The surface this nanobody covers is mostly a face of β-strands, bordered by loops and a helix. It belongs to a SPOR domain-containing protein from an unclassified Thermus.

Target sequence: MNTVHEMGLRAHQAEAVRKRLKGMGYQVDVAQRRHSVEAWAIYDGRTVGYGSGRDALEALRSLAGDLGVEVQP

Starting nanobody: QVQLVESGGSLVQPGGSLRLSCAASGRTLDIVIIGWFRQAPGKEREFVAAILWTGRHTNYADSAKGRFTLSRDNTKNTVYLQMNSLKPDDTAVYYCAASTRRYWSDSAEDFDYWGQGTQVTVSS

On the target, the strands present Trp40, Ile42, Thr47, Val48 and Tyr50, with charged Asp29, Glu38 and Arg46 among them. Arg33 lies in a loop and Asp66 in a helix. Numbering runs sequentially along each chain and follows no antibody scheme. All structures and binding effects here are computed, with nothing measured. Each candidate is compared with the baseline, the best design so far.

## Candidate 1

Arg102→Val + Tyr103→Lys alters the binder's CDR3. Arg102 forms a salt bridge with target Asp29, hydrogen-bonds through its backbone to target Arg33, and lies against target Trp40, Ile42 and Thr47. Tyr103 rests on that same Arg33.

The predicted binding call is a large loss, and no reliable pose emerges. Valine cannot make the salt bridge, and lysine brings positive charge near an arginine, so either could be responsible.

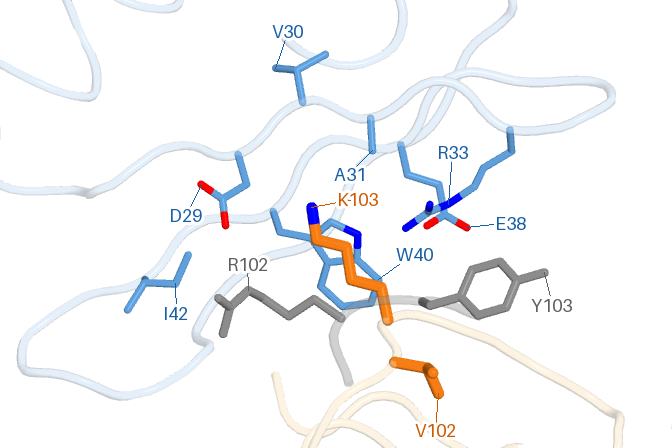
Arg102→Val + Tyr103→Lys is laid onto the baseline pose near target Asp29, Arg33 and Trp40, with old side chains gray, new ones orange and target residues blue. In every panel, a dashed line is a polar contact in that particular model; the text counts only contacts that most of the models share.

## Candidate 2

Leu52→Ser + Arg102→His changes the same arginine and a CDR2 leucine that touches target Trp40 and Tyr50.

The computed call is much worse, with the binder's placement uncertain. Serine offers the aromatic rings little surface, while histidine is shorter than arginine and usually uncharged.

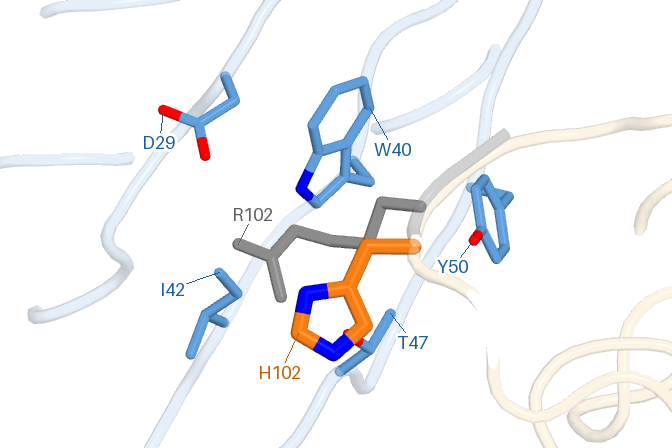
Arg102→His is shown with target Asp29, Trp40, Ile42 and Thr47.

## Candidate 3

In Leu29→Gln + Arg56→Lys, the CDR1 leucine contacts target Arg46. The CDR2 arginine hydrogen-bonds to the backbone of target Val48 and pairs with target Asp66.

This variant is predicted to bind more weakly than the baseline. Gln29 still touches Arg46 and Lys56 keeps the salt bridge, but the hydrogen bond shifts to the Asp66 backbone. The cost may lie in that shift or in glutamine's polarity.

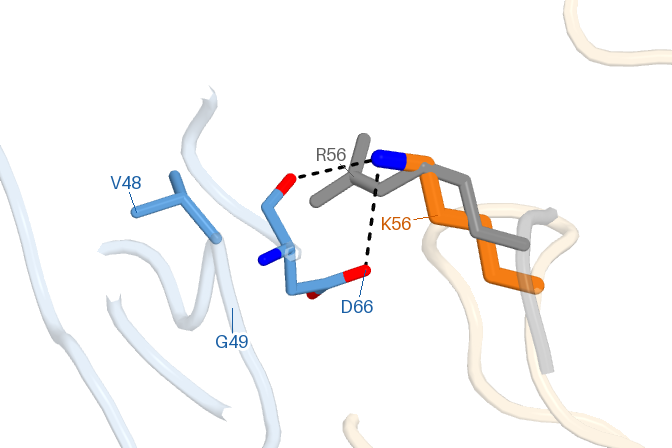
Arg56→Lys is shown with target Val48, Gly49 and Asp66.

## Candidate 4

Leu29→Arg + Trp104→Thr replaces the leucine beside target Arg46 and a CDR3 tryptophan lying against target Tyr50.

The modelled call is a large loss, without a dependable pose. Repulsion between the arginines and threonine's short reach are both plausible causes.

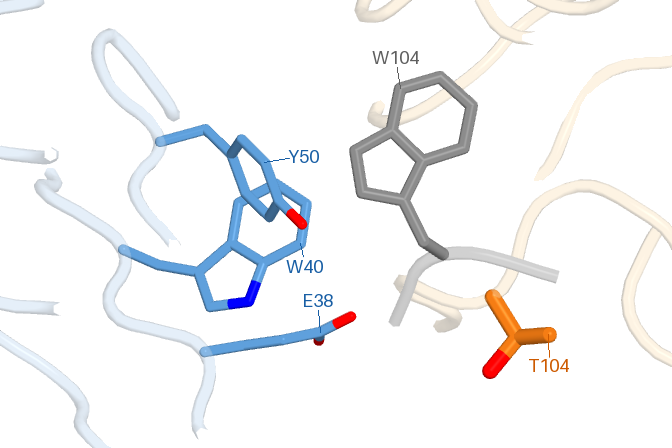
Trp104→Thr is laid onto the baseline pose near target Glu38, Trp40 and Tyr50.

## Candidate 5

Leu52→Met changes only the CDR2 residue that meets target Trp40 and Tyr50.

The predicted call is better, and this becomes the baseline. Methionine touches the same two residues, so the contacts alone do not explain the gain. Its longer, flexible, sulfur-containing chain may fit the rings more closely.

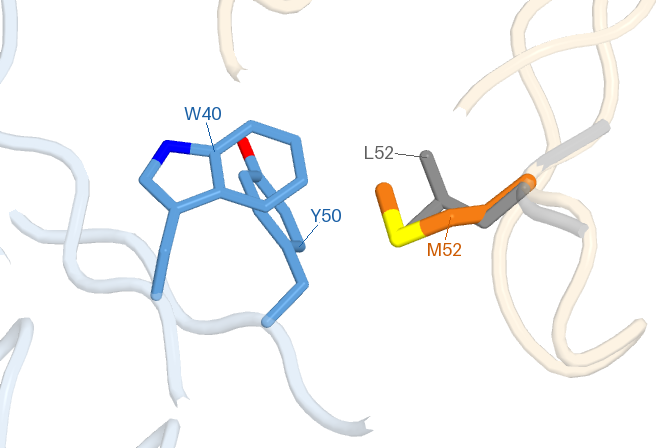
Leu52→Met is shown with target Trp40 and Tyr50.

## Candidate 6

Val32→Ser alters a CDR1 residue that sits against target Trp40 and Thr47.

This variant is expected to bind far more weakly than the baseline, and its pose is unresolved. Valine probably supplies close nonpolar packing that a small hydroxyl-bearing side chain cannot replace.

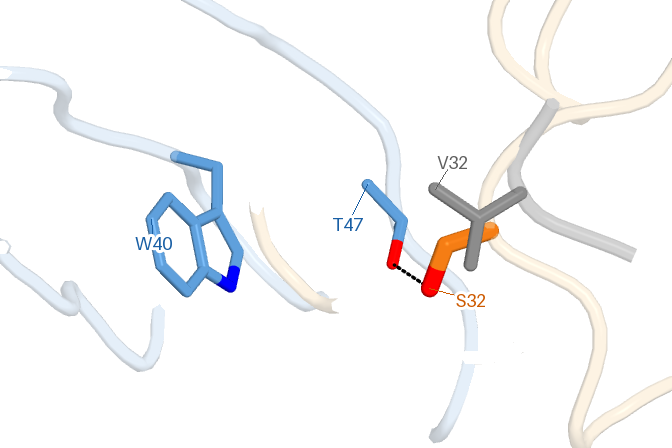
Val32→Ser is shown with target Trp40 and Thr47.

## Candidate 7

Arg102→Ala trims the CDR3 arginine to a methyl group. In the current baseline, the arginine adds a hydrogen bond with target Thr47 to its earlier contacts.

The computed binding call is a large loss, with no trustworthy pose. This substitution isolates the arginine, whose value likely combines charge pairing at target Asp29 with packing along its length.

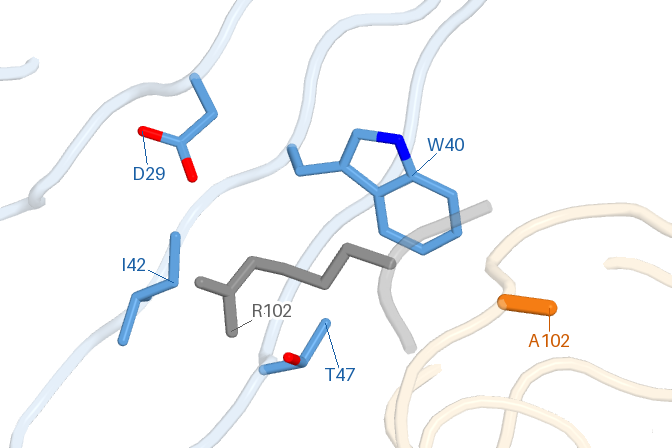
Arg102→Ala is laid onto the baseline pose near target Asp29, Trp40, Ile42 and Thr47.

## Candidate 8

Arg102→Ile + Tyr103→Ile puts branched hydrocarbons at the CDR3 positions facing target Asp29, Trp40 and Arg33.

The modelled call is much worse, and the binder finds no clear placement. Nonpolar bulk apparently cannot replace the arginine's polar bonds, though losing the tyrosine may contribute.

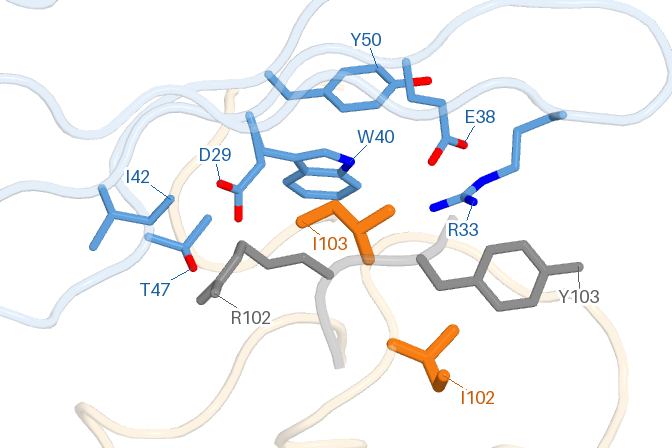
Arg102→Ile + Tyr103→Ile is laid onto the baseline pose near target Asp29, Arg33 and Trp40.

## Candidate 9

Tyr103→Arg + Trp104→Gln replaces the CDR3 rings that touch target Arg33 and Tyr50, respectively.

The variant is predicted to be a far weaker binder than the baseline, lacking a reliable pose even with Arg102 intact. Like charges may repel at position 103, and glutamine may be too polar at 104.

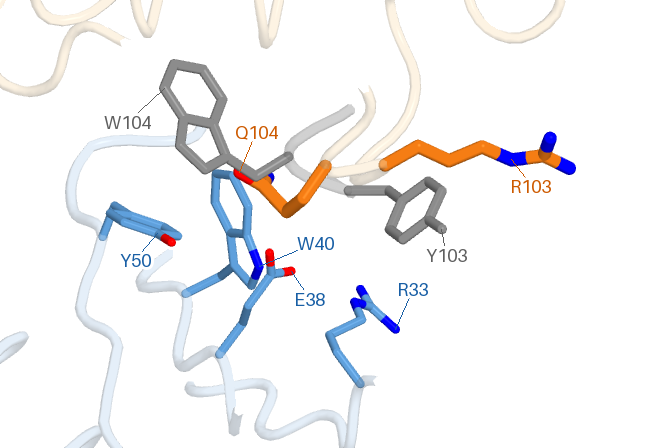
Tyr103→Arg + Trp104→Gln is laid onto the baseline pose near target Arg33, Trp40 and Tyr50.

## Candidate 10

Thr54→Phe + Trp104→Met changes a CDR2 threonine touching target Val48 and the tryptophan against target Tyr50.

The predicted call is a gain, and both substitutions join the baseline. Phe54 lies against target Arg46. Met104 contacts target Trp40 as well as Tyr50, and its backbone hydrogen-bonds to target Glu38. Met52 now also reaches target Thr47, Val48 and Gly49.

Meanwhile, binder Arg56 loses its Val48 hydrogen bond and Asp66 salt bridge, and binder His57 loses its hydrogen bond to Asp66. Broader packing across the strands seems to outweigh those bonds, although neither substitution can be credited alone.

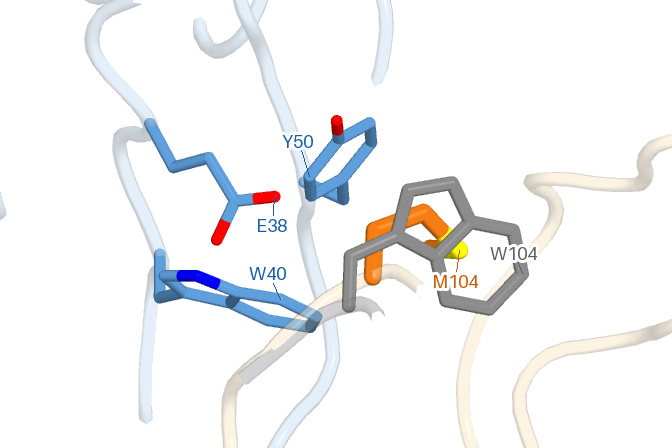
Trp104→Met is shown with target Glu38, Trp40 and Tyr50.

## Candidate 11

Arg102→Asn + Tyr103→Ser shortens the CDR3 residues that pair with target Asp29 and rest on target Arg33.

The computed call is much worse. Asn102 touches target Trp40 and hydrogen-bonds to target Arg33, Trp40 and Thr47, but the salt bridge and the packing on Ile42 and Thr47 disappear. Ser103 only grazes the target. Hydrogen bonds apparently cannot make up for the lost charge and contact area.

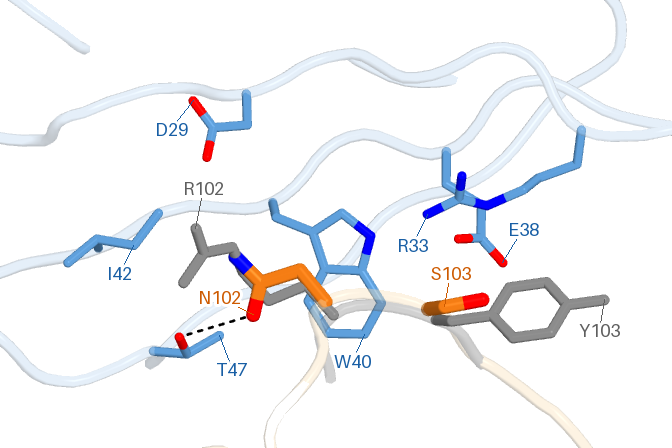
Arg102→Asn + Tyr103→Ser is shown with target Asp29, Arg33, Trp40 and Thr47.

## Candidate 12

Leu29→Asn + Arg102→Ile alters the binder's contact with target Arg46 and its salt bridge to target Asp29.

This variant is modelled as a far weaker binder than the baseline, with no settled pose. Removing the arginine could suffice, leaving asparagine's effect unknown.

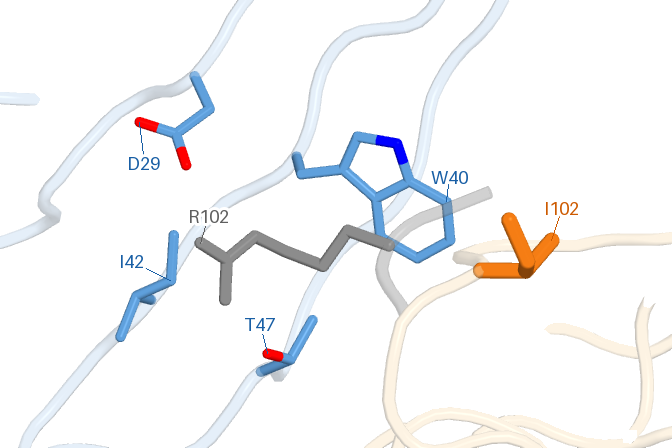
Arg102→Ile is laid onto the baseline pose near target Asp29, Trp40, Ile42 and Thr47.

## Candidate 13

Arg102→Gly + Met104→Ala cuts back two CDR3 side chains that both touch target Trp40.

The predicted call is a large loss, and the pose is uncertain. The salt bridge and much of the packing surface are necessarily gone, and glycine may also loosen the loop.

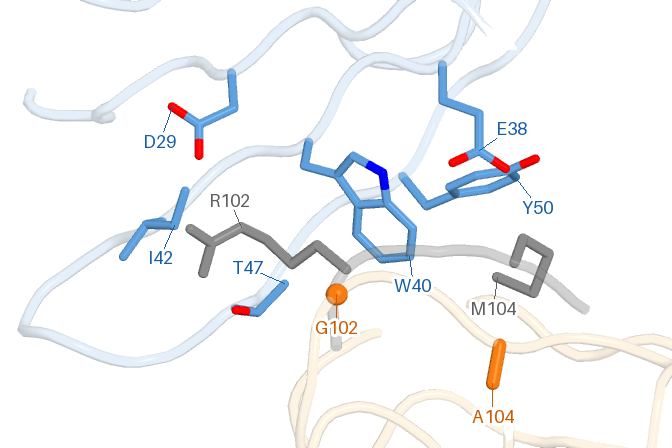
Arg102→Gly + Met104→Ala is laid onto the baseline pose near target Asp29, Trp40 and Tyr50.

## Candidate 14

Arg102→Lys + Tyr103→Phe keeps a positive charge at the position facing target Asp29 and a ring at the one facing target Arg33.

The computed call is much worse, with no credible placement. Lysine lacks arginine's flat guanidinium group and its several hydrogen-bond donors, so charge alone may be insufficient. The missing tyrosine hydroxyl could also matter.

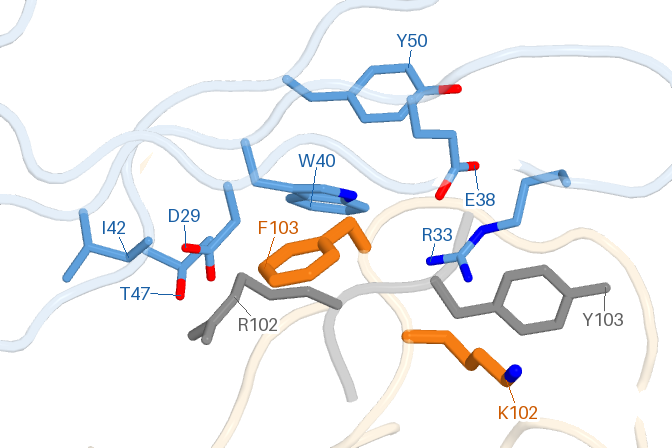
Arg102→Lys + Tyr103→Phe is laid onto the baseline pose near target Asp29, Arg33 and Trp40.

## Candidate 15

His57→Trp + Arg102→Leu enlarges a CDR2 residue touching target Tyr50 and replaces the partner of target Asp29.

The variant is expected to bind far more weakly than the baseline, and no dependable pose results. Leucine cannot pair with aspartate, a likely cause that obscures any effect of tryptophan.

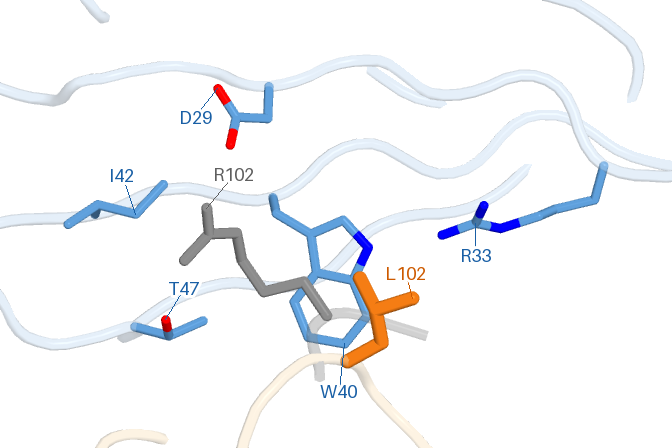
Arg102→Leu is laid onto the baseline pose near target Asp29, Arg33 and Trp40.

## Candidate 16

Ile33→Arg + Thr100→Val changes a CDR1 isoleucine that only brushes target Trp40 and a CDR3 threonine with no consistent target contact.

The predicted call is a gain, and both substitutions are kept. Neither new residue contacts the target consistently, so the contacts offer no explanation. An indirect effect on loop shape is possible.

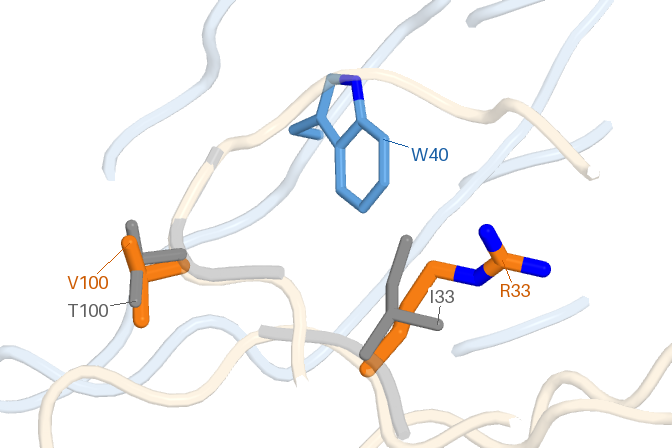
Ile33→Arg + Thr100→Val is shown with target Trp40.

## What the target wants

The best design carries Ile33→Arg + Leu52→Met + Thr54→Phe + Thr100→Val + Trp104→Met. It is predicted to bind far better than the starting nanobody, with a confidently modelled interface.

Final nanobody: QVQLVESGGSLVQPGGSLRLSCAASGRTLDIVRIGWFRQAPGKEREFVAAIMWFGRHTNYADSAKGRFTLSRDNTKNTVYLQMNSLKPDDTAVYYCAASVRRYMSDSAEDFDYWGQGTQVTVSS

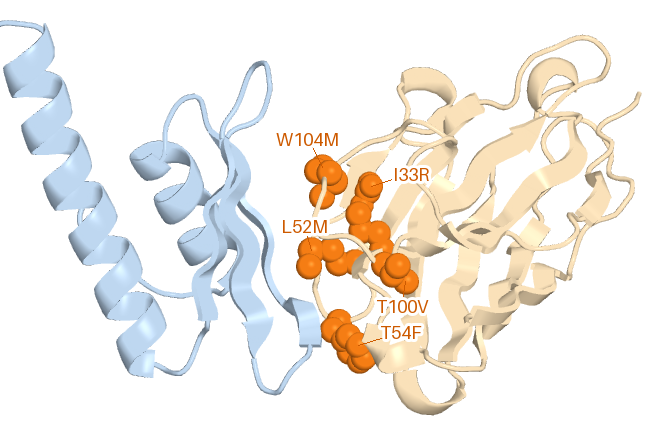
The final complex has the target in pale blue, the binder in pale orange and side chains that differ from the start as orange spheres.

The predictions favor arginine at binder position 102, pairing with target Asp29 while lying across Trp40, Ile42 and Thr47. They also favor nonpolar cover for target Trp40 and Tyr50, supplied by binder Val32, Met52 and Met104. Binder Phe54 extends the packing to target Arg46 and Val48, although its benefit, like that of Met104, is seen only in combination.

Binder Leu29 against target Arg46, Tyr103 against target Arg33 and His57 against target Tyr50 are reasonable to retain, but none is tested alone. The salt bridge to target Asp66 appears expendable when packing improves, and binder Arg56 ends up hydrogen-bonding to that residue's backbone.

The predictions argue most clearly against replacing binder Arg102 or putting serine at position 32. More tentatively, they disfavor small or polar side chains at binder positions 52 and 104, and positive charges at 29 and 103, which face the target's arginines.